Substitutions in an antibody Fv against an HxlR-type helix-turn-helix protein

The target is an HTH hxlR-type domain-containing protein, and the sequence used here may be just one domain of it. The binder is an antibody Fv made of VH and VL chains.

Target sequence: MGIKKFLQSYYVETLLFLHRVEKTRHRDIAIRIASRGTLTNVLNSLLQEGLIAREIEVNAKPIRSYYSITDRGRTVAEKLNEIKYIMIEQSSRFQSQEQVGD

Starting design: VH: EVQLQQSGPELVKPGASVKISCKASGYTFTDYNLHWVKQSHGKSLEWVGYTVPISGYAGYNQKFKSKATLTLDNSSRTAYMELRSLTSEDSAVYYCVRLNYDEKGIRLDYWGQGTTLTVSS VL: DIKMTQSPSSMYASLGERVTITCKASQGVSFYFSWFQQKPGKSPKTLIYRANILEDGVPSRFSGSGSGQDYSLTISSLEYEDMGIYYCLQSYSRRWTFGAGTKLELK

The two are predicted to dock like this:
């Protein structure tokens, strides 16, 4: 699988979204993921890896779950962003080399 | 055209509270976080914290956690910073600034004009 | 907290001169590094983000370099409009920190 498809995976997409917004409700994450069944699996896997945490707001009616990025999750998100930036720079250098090479 | 329009200058007495506003226009308010920056003596820059319009979350620099309260009103596309128990050390220019988080990078891209706060007896 | 140490704190330079301002972070900050320019009476303006990418509308005489802990801003040929205070920022940690600034004045 190419790096572009990897970066579009629901796992990476969800983690980077939580890196941007820090903490949010399940429904806010669901807007960005096409399938609710897929989102449940993604969130459970990210929870198991310790990349995100779930908090329950007991005072809300109905009771609400919030998801937040952990310190470990932030580190992974930052490394994923760094990989993305490296890939962008290489593409620009390669495209510029072809144009100049005439 | 992205704009962040801040409320006007404030002159207040020690011990009072003040609420500074930052009204956003020209973009989808819930797509970008808003940050607050304090500039003391026309030089020293300090990051105060941020708000997340999509969820209402506010994150703080620990130094400012007892001083500032950051809130949002999504219907008016406005962010607020309330500063309480004011002292002369709170005299500064306060900026709101938008965070862009896209494929190009994570960056502060648009700054409000600043709000001057003067705390004097 | 990550401490950002800018050097020099102030400097004088002549028109057309090559100017370099440095910023050292107390730990690695990778791509999460920016440069800002502030002219008197104005809000700060982002010059460079992601360590070395120019923001739209910034003249090409500005460039950023560095990685890890050591970063530089270079003005290849100083112009009159470049006078002001320059700040670095790390956005790597949960608590973002600015450098103390470098004041650039015309000689």
């Amino acid at each position: 699988m190419g790096i572009k498809k990897f970066l579009q995976s629901y796992y990476v997409e969800t983690l980077l979204f939580l890196h941007r917004v820090e903490k949010t409700r399940h429904r806010d994450i669901a807007i960005r993921i096409a399938s609710r069944g897929t989102l449940t699996n993604v969130l459970n896997s990210l929870l198991q890896e310790g990349l995100i945490a779930r908090e329950i707001e007991v005072n809300a009616k109905p009771i609400r779950s919030y998801y937040s990025i952990t310190d470990r999750g932030r580190t992974v998100a930052e490394k994923l962003n760094e990989i993305k930036y490296i890939m962008i720079e290489q593409s620009s250098r390669f495209q510029s080399q072809e144009q100049v090479g005439d | 055209e992205v704009q962040l329009q801040q409320s006007g200058p404030e002159l207040v007495k020690p011990g009072a509270s003040v609420k500074i506003s930052c009204k956003a226009s020209g973009y989808t308010f819930t797509d970008y976080n808003l940050h607050w920056v304090k500039q003391s003596h026309g030089k020293s820059l300090e990051w105060v914290g941020y708000t997340v319009p999509i969820s209402g979350y506010a994150g703080y620099n620990q130094k400012f956690k007892s001083k500032a309260t950051l809130t949002l009103d999504n219907s008016s596309r406005t962010a607020y910073m309330e500063l309480r128990s004011l002292t002369s050390e709170d005299s500064a220019v306060y900026y709101c600034v938008r965070l862009n988080y896209d494929e190009k990078g994570i960056r502060l891209d648009y700054w409000g004009q600043g709000t001057t706060l003067t705390v004097s007896s | 907290d990550i401490k950002m140490t800018q050097s020099p704190s102030s400097m004088y330079a002549s028109l057309g001169e090559r100017v370099t301002i440095t910023c050292k972070a107390s730990q690695g900050v990778s791509f999460y590094f920016s440069w800002f320019q502030q002219k008197p009476g104005k809000s700060p303006k982002t010059l460079i983000y992601r360590a070395n990418i120019l923001e739209d509308g910034v003249p090409s005489r500005f460039s950023g370099s560095g990685s890890g802990q050591d970063y530089s801003l270079t003005i290849s040929s100083l112009e009159y409009e470049d006078m002001g205070i320059y700040y670095c920022l790390q956005s790597y940690s949960r608590r973002w920190t600015f450098g103390a600034g470098t004041k650039l004045e015309l000689k």

The site spans two neighboring patches. VH faces a helix that runs through His19, Arg20 and Val21, turns at Glu22 and continues as a strand at Lys23 and Thr24. VL mainly faces a helix carrying Asp71, Arg74, Glu78, Glu82 and Tyr85.

Antibody residues are always marked VH or VL and numbered sequentially along each chain; unmarked residues belong to the target. Each variant is built on the current lead, initially the starting design, and compared with it. All structures and outcomes here are computer predictions, not laboratory measurements.

1. VL Ser93→Gly removes a CDR-L3 side chain that has no stable contact with the target. The variant is predicted to bind better and becomes the current lead. The glycine backbone now hydrogen-bonds to Arg74 and Glu78. Glycine's small size and flexibility probably let the main chain settle against the helix.

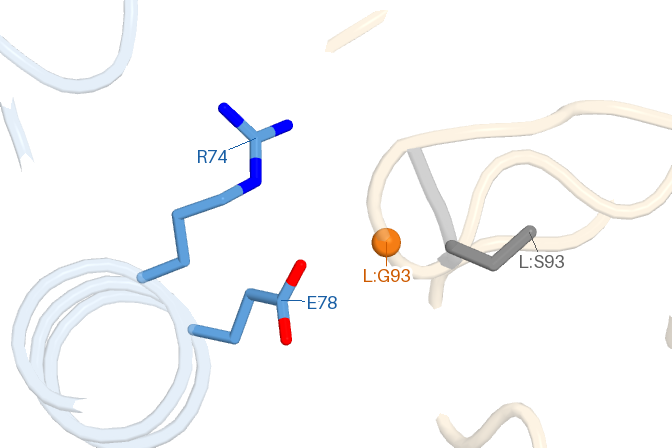
VL Ser93→Gly beside Arg74 and Glu78, with the old side chain in gray, the new residue in orange and target residues in blue. Throughout, dashed lines are the polar contacts of just the one model drawn; the description keeps to bonds found in a majority of the models.

2. This variant combines VH Val52→Ala, VH Tyr101→Trp, VH Asp102→Thr and VL Ile53→Leu. VH Val52 packs against Val21, while VH Tyr101 hydrogen-bonds to His19 and Asn81 and rests on His19 and Arg20. VH Asp102 grazes Lys84, and VL Ile53 has no lasting contact. Computed binding goes down sharply. The tryptophan keeps the packing but loses the hydrogen bonds, a plausible though unisolated cause. VL Arg50 gains a salt bridge to Glu89 and a hydrogen bond to the Tyr85 backbone, evidently too little to compensate.

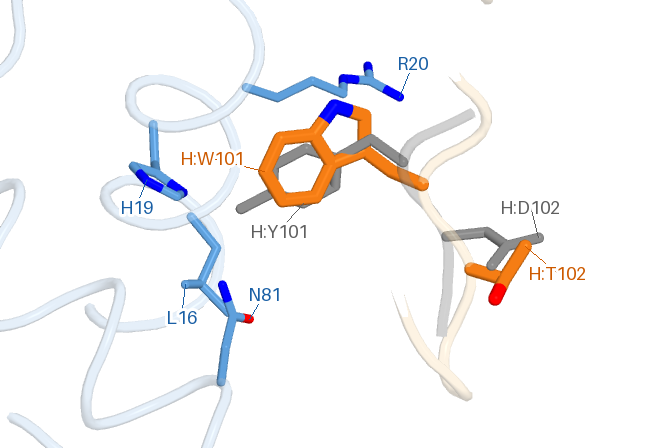
VH Tyr101→Trp and VH Asp102→Thr near His19, Arg20 and Asn81.

3. VH Val52→Ala returns, now with VH Ile54→Arg, VL Tyr92→Ala and VL Arg95→Lys. In CDR-H2, VH Val52 touches Val21, and VH Ile54 covers Phe17 and Val21. VL Tyr92 lies against Glu78, while VL Arg95 has no regular partner. The variant comes out ahead in the prediction, and all four substitutions enter the current lead. VH Arg54 keeps the isoleucine's packing, adds Thr24 and forms a salt bridge with Asp28. VH Ala52 shifts onto Glu22, and VL Ala92 only brushes Glu78. Nearby, VH Tyr50 gains packing on Glu22 and VH Ser55 moves from Thr24 to Lys23, although VH Asp31 loses its backbone hydrogen bond to Arg20. CDR-H2 may fit the turn more closely, but no single substitution can take the credit.

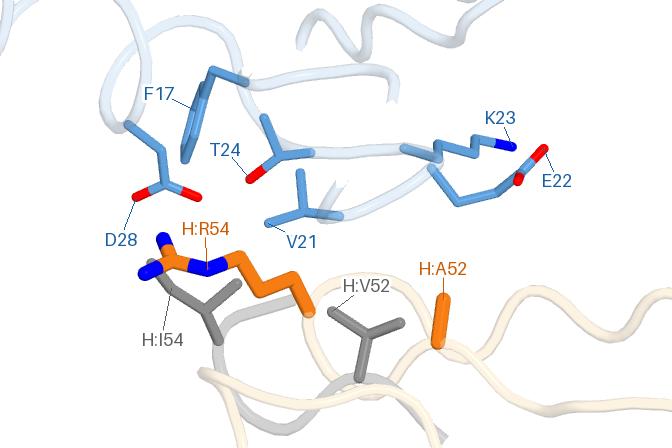
VH Ile54→Arg and VH Val52→Ala with Phe17, Val21, Glu22, Thr24 and Asp28.

4. The substitutions are VH Tyr50→His, VH Tyr57→Lys, VH Tyr101→Asp and VH Glu103→Trp. VH Tyr50 hydrogen-bonds to Glu22, VH Tyr57 lies on Glu22 and Lys23, and VH Tyr101 links His19 with Asn81. VH Glu103 skims Tyr85 and Ile88. The variant is far inferior by the score, with no reliable binding pose. Replacing so many tyrosines may strip away too much of the surface that cradles the turn and its helix.

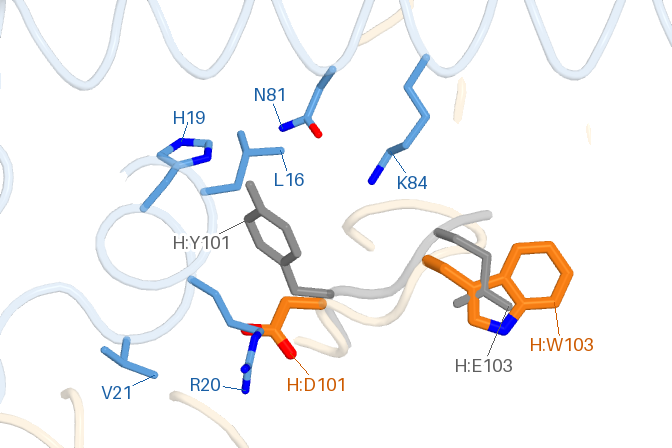
VH Tyr101→Asp and VH Glu103→Trp, overlaid on the current lead's pose near His19, Arg20, Asn81 and Lys84.

5. VH Asn33→Met, VH Arg54→Val, VH Ser55→Gln and VH Ile106→Trp are tested together. VH Asn33 and VH Ser55 hydrogen-bond to the backbones of Arg20 and Lys23, respectively. VH Arg54 reaches across Val21 to Asp28, and VH Ile106 lightly touches His19, Asn81 and Tyr85. Predicted binding is much worse, and no placement is convincing. Methionine cannot replace the asparagine's hydrogen bond and valine lacks arginine's reach, so several losses may add up.

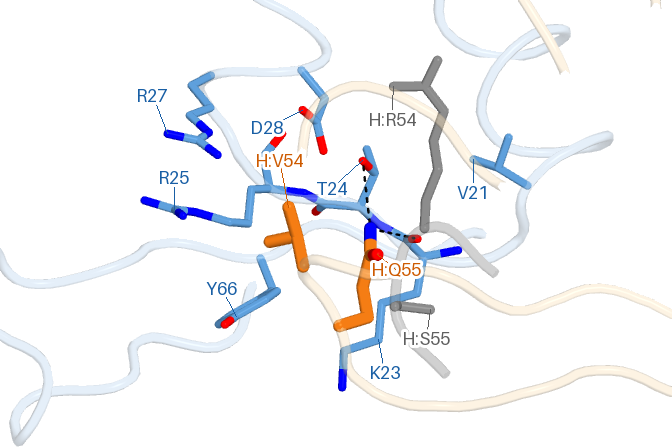
VH Ser55→Gln and VH Arg54→Val near Val21, Lys23, Thr24 and Asp28.

6. VH Arg54→Lys alone changes the residue that packs against Phe17, Val21 and Thr24 and pairs with Asp28. Computed binding is essentially unchanged, and the current lead keeps its arginine. Lysine still covers Val21 and Thr24 but loses Phe17 and the salt bridge. That bridge therefore seems dispensable, and a long side chain lying across the surface may matter more.

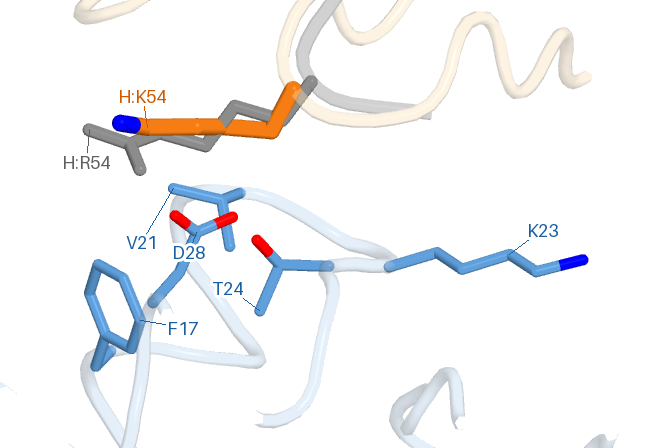
VH Arg54→Lys beside Phe17, Val21, Thr24 and Asp28.

7. This variant carries VH Asn33→Ile, VH Tyr101→Phe, VH Gly105→His and VL Tyr32→Thr. VH Asn33 bonds to the Arg20 backbone, VH Tyr101 bonds to His19 and Asn81, and VH Gly105 sits just within reach of Tyr85. VL Tyr32 bonds to the Glu78 backbone and packs against Glu78 and Glu82. The variant comes out far behind in the prediction, without a dependable pose. Isoleucine and phenylalanine lack hydrogen-bonding side chains, and threonine is much shorter than tyrosine, so both patches probably suffer.

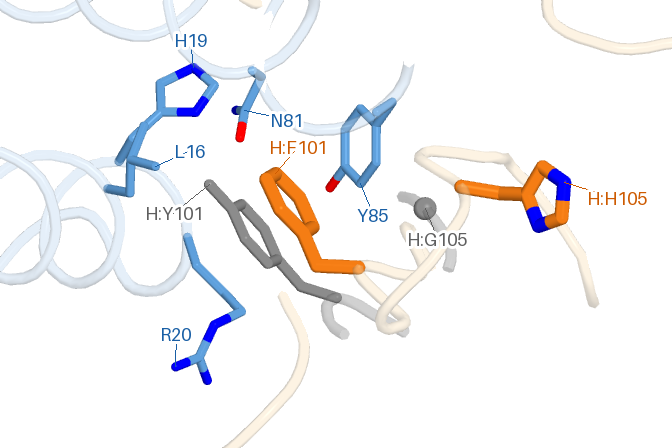
VH Tyr101→Phe and VH Gly105→His near His19, Arg20, Asn81 and Tyr85.

8. CDR-H2 receives VH Tyr50→Asp, VH Arg54→His, VH Ser55→Ala and VH Tyr57→Arg. The original residues together enclose Val21 through Thr24, with hydrogen bonds to Glu22 and the Lys23 backbone. Computed binding drops steeply, and the placement becomes uncertain. Aspartate would bring a like charge toward Glu22, arginine would do the same near Lys23, and alanine lacks serine's hydroxyl; any of these could contribute.

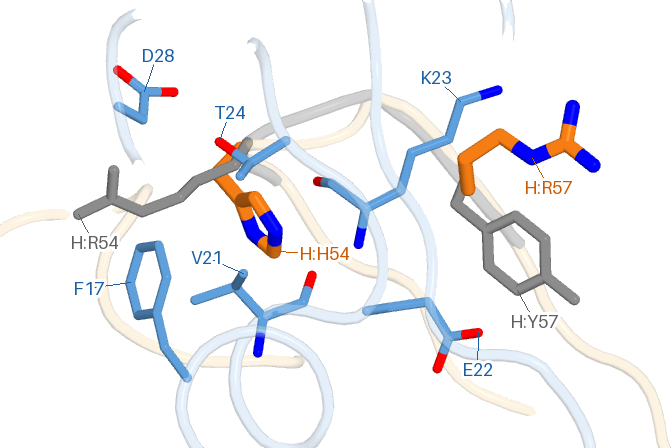
VH Arg54→His and VH Tyr57→Arg, overlaid on the current lead's pose beside Val21, Glu22, Lys23 and Asp28.

9. VH Tyr50→His and VH Lys104→Ile accompany VL Tyr32→Asn and VL Arg50→Met. VH Tyr50 holds Glu22, and VL Tyr32 spans Glu78 and Glu82. VL Arg50 packs against Tyr85, which VH Lys104 only grazes. By the score the result is greatly inferior, and no credible pose emerges. Histidine and asparagine can form hydrogen bonds, but may be too short to reach the tyrosines' partners.

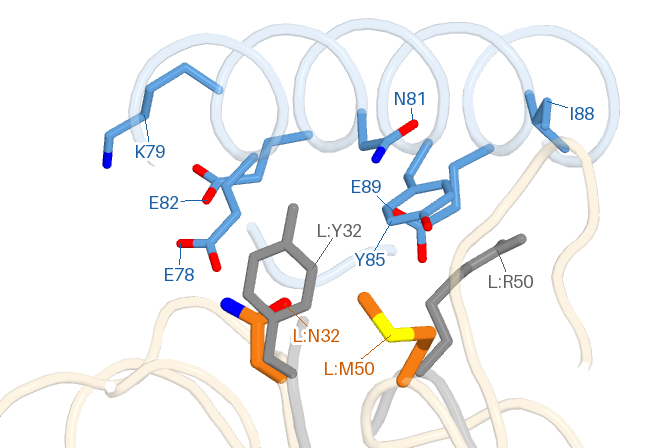
VL Tyr32→Asn and VL Arg50→Met, overlaid on the current lead's pose near Glu78, Glu82 and Tyr85.

10. Here VH Asp31→Phe and VH Gly105→Thr join VL Tyr32→Arg and VL Ala92→Thr. VL Tyr32 is well seated on Glu78 and Glu82, whereas VH Asp31, VH Gly105 and VL Ala92 merely brush Arg20, Tyr85 and Glu78, respectively. The variant is predicted to bind far worse and has no well-defined pose. Arginine's charge suits glutamates in principle, but it may not replace the ring's fit. The other, bulkier replacements could also crowd the interface.

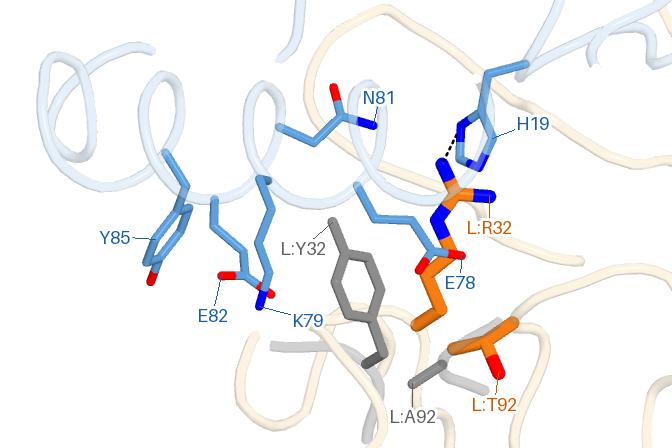
VL Tyr32→Arg and VL Ala92→Thr near Glu78, Glu82 and Tyr85.

11. VH Asn33→Glu alone replaces the CDR-H1 amide that hydrogen-bonds to the Arg20 backbone. Computed binding falls a long way, and the pose can no longer be trusted. Asparagine probably donates to a backbone carbonyl, which a charged glutamate cannot do. The methionine and isoleucine tried earlier share that limitation, and glutamate may also repel Glu22.

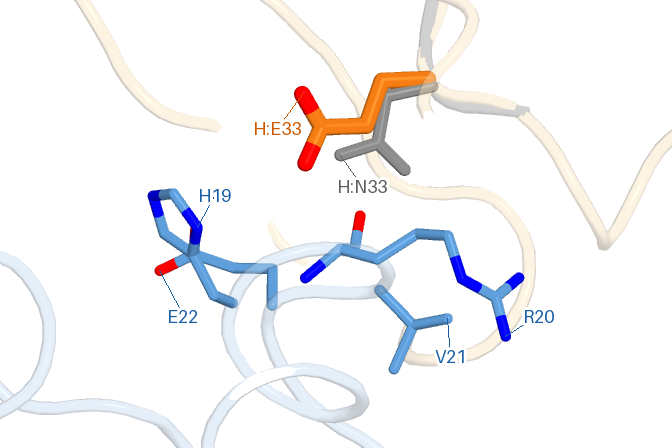
VH Asn33→Glu, overlaid on the current lead's pose near Arg20, Val21 and Glu22.

12. VH Ser55→Asn alters a residue that packs against Lys23 and hydrogen-bonds to its backbone. In the prediction, the variant comes out a long way behind. Asparagine keeps the hydrogen bond but loses the packing. VH Arg54 also leaves Thr24, and VL Arg94 loses its salt bridge to Glu22. The larger side chain may nudge the whole Fv out of its close fit.

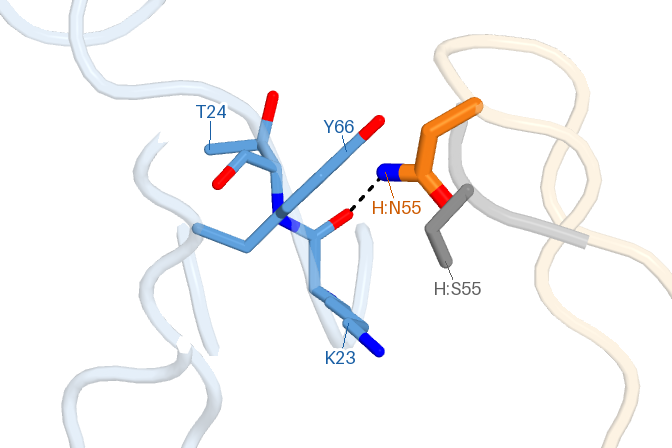
VH Ser55→Asn beside Lys23, Thr24 and Tyr66.

13. This variant combines VH Tyr57→Arg, VH Tyr101→Leu, VL Ser30→Arg and VL Tyr32→Arg. VH Tyr57 covers Glu22 and Lys23, and VH Tyr101 bonds to His19 and Asn81. VL Ser30 bonds to Glu82, beside VL Tyr32 on Glu78 and Glu82. It is predicted to bind much worse, with no settled placement. Added positive charge near the glutamates apparently cannot make up for the missing rings and hydroxyls.

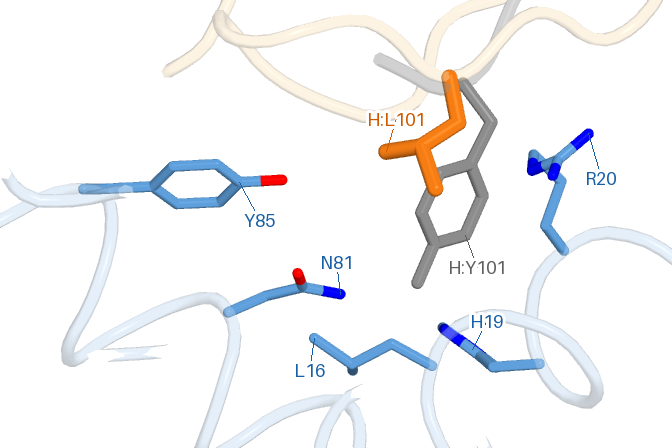
VH Tyr101→Leu, overlaid on the current lead's pose near His19, Arg20 and Asn81.

14. VH Arg54→Gln and VH Ser55→Leu come with VL Phe31→Tyr and VL Gly93→Ala. The VH pair contacts Phe17, Val21, Lys23, Thr24 and Asp28. VL Phe31 packs against Glu82, Tyr85 and Ile86, and the VL Gly93 backbone bonds to Glu78. The variant is inferior by a wide margin in the score, and it docks differently. VH Gln54 and VH Leu55 now lie around Arg36, VL Tyr31 meets Ile88 and Glu89, and VL Ala93 bonds to Arg32. Extra bulk at VH 55 or VL 93 may disfavor the original pose, though neither change is isolated.

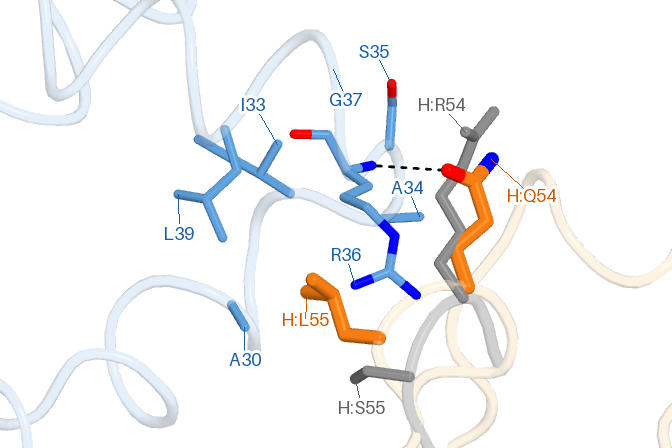
VH Arg54→Gln and VH Ser55→Leu near Ala30, Ser35, Arg36 and Leu39, with the earlier binder overlaid on the variant's pose.

15. The substitutions are VH Glu103→Pro, VH Ile106→Lys, VL Ser30→Ile and VL Ala92→Tyr. Both CDR-H3 residues make glancing contacts around Tyr85, VL Ser30 hydrogen-bonds to Glu82, and VL Ala92 brushes Glu78. Computed binding goes far down, leaving no reliable pose. Isoleucine cannot make the serine's hydrogen bond, and proline may reshape CDR-H3. The restored tyrosine is a less likely cause, since earlier leads accommodate it.

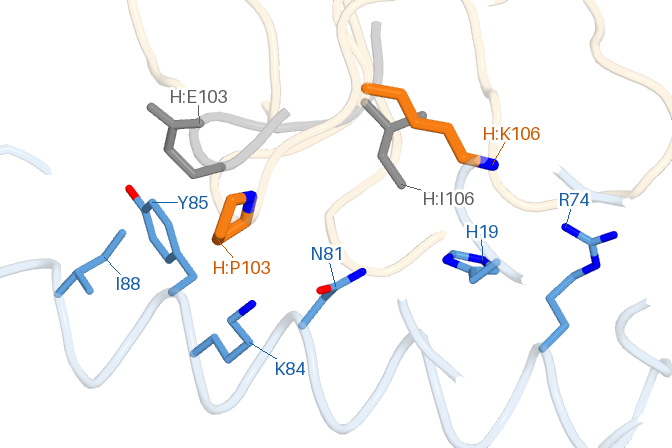
VH Glu103→Pro and VH Ile106→Lys near His19, Asn81, Tyr85 and Ile88.

16. VL Gly93→Asn adds a side chain where the backbone hydrogen-bonds to Glu78. Predicted binding is far worse. Asparagine, like the original serine, finds no stable contact. VL Ser30 also loses its bond to Glu82, while packing disappears between VL Arg94 and Asp71 and between VH Arg54 and Thr24. This supports the idea that CDR-L3 approaches the helix most easily with no side chain here.

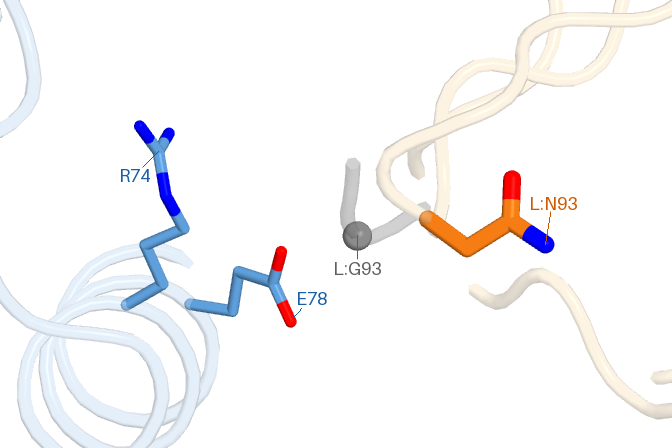
VL Gly93→Asn beside Arg74 and Glu78.

17. VH Ala52→Leu enlarges the residue resting on Glu22. The variant comes out far behind in the prediction. Leucine touches both Val21 and Glu22, but VH Arg54 loses Phe17 and Thr24, and the salt bridge between VL Arg94 and Glu22 breaks. A space that accepts alanine or valine seems too tight for leucine, which may wedge its neighbors away.

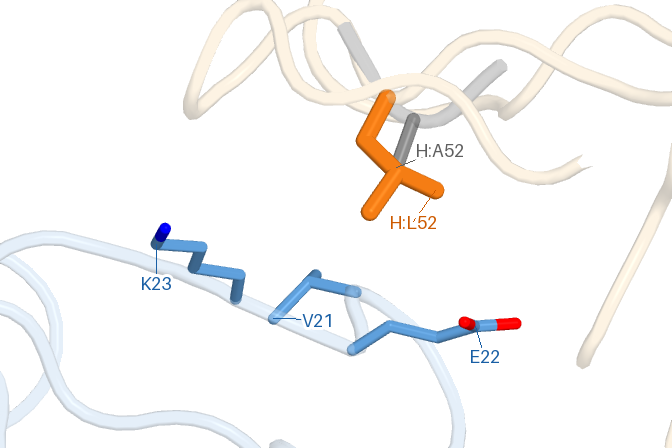
VH Ala52→Leu beside Val21, Glu22 and Lys23.

18. VH Arg54→Gln and VH Gly105→Arg are combined with VL Phe31→Trp and VL Tyr32→Asn. VH Arg54 stretches across Val21 to Asp28, VH Gly105 grazes Tyr85, and the CDR-L1 rings cover Glu78, Glu82, Tyr85 and Ile86. Computed binding goes down heavily, and no trustworthy pose is found. Every variant that replaces VL Tyr32 fares this way, which suggests that it matters, although it is never changed alone.

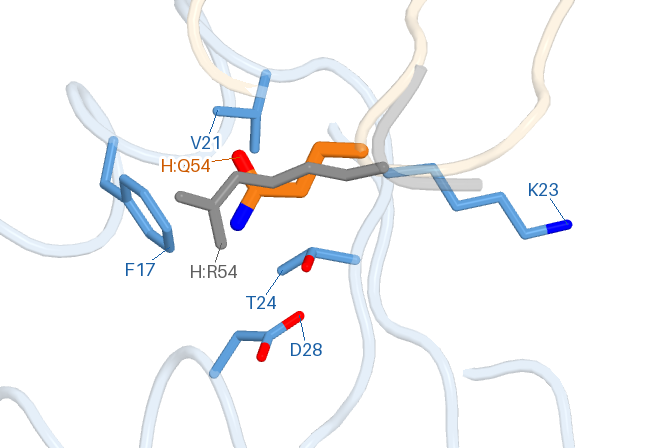
VH Arg54→Gln, overlaid on the current lead's pose near Phe17, Val21, Thr24 and Asp28.

The best design overall is variant 3, which carries VL Ser93→Gly together with VH Val52→Ala, VH Ile54→Arg, VL Tyr92→Ala and VL Arg95→Lys. It is predicted to bind far better than the starting design, with moderate confidence in the modelled interface.

Final design: VH: EVQLQQSGPELVKPGASVKISCKASGYTFTDYNLHWVKQSHGKSLEWVGYTAPRSGYAGYNQKFKSKATLTLDNSSRTAYMELRSLTSEDSAVYYCVRLNYDEKGIRLDYWGQGTTLTVSS VL: DIKMTQSPSSMYASLGERVTITCKASQGVSFYFSWFQQKPGKSPKTLIYRANILEDGVPSRFSGSGSGQDYSLTISSLEYEDMGIYYCLQSAGRKWTFGAGTKLELK

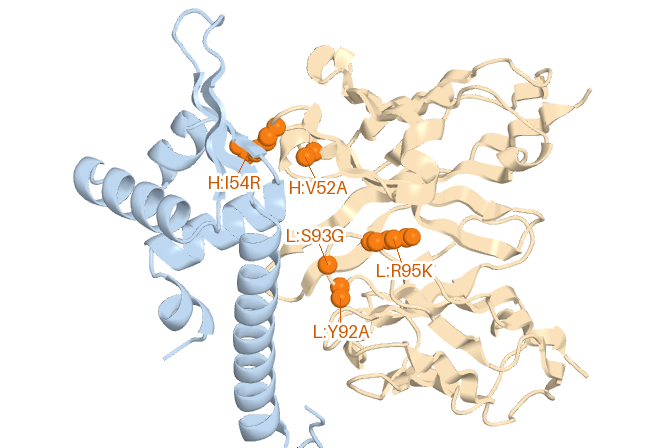
The whole final complex, with the target in pale blue, the Fv in pale orange and side chains that differ from the start as orange spheres.

For this target, the predictions favor a close fit with well-placed hydrogen bonds. The clearest preferences, from single substitutions, are glycine at VL 93 against Glu78, asparagine at VH 33 for the Arg20 backbone, serine at VH 55 beside Lys23 and a small residue at VH 52 by Glu22. VH 54 accepts either arginine or lysine lying across Val21 and Thr24.

With less certainty, because they change only in combination, the predictions favor tyrosines at VH 50 and VH 57 around Glu22, at VH 101 between His19 and Asn81, and at VL 32 over Glu78 and Glu82. VL Ser30, VL Phe31 and VL Arg50 complete the contact around Glu82 and Tyr85. VL Arg94, never varied, pairs with Glu22 and Asp71 despite the like charge of nearby Arg74.

The predictions argue against extra bulk at VH 52, VH 55 or VL 93, against an acid at VH 33, and against trading the interface tyrosines for charged side chains merely because the target surface is charged.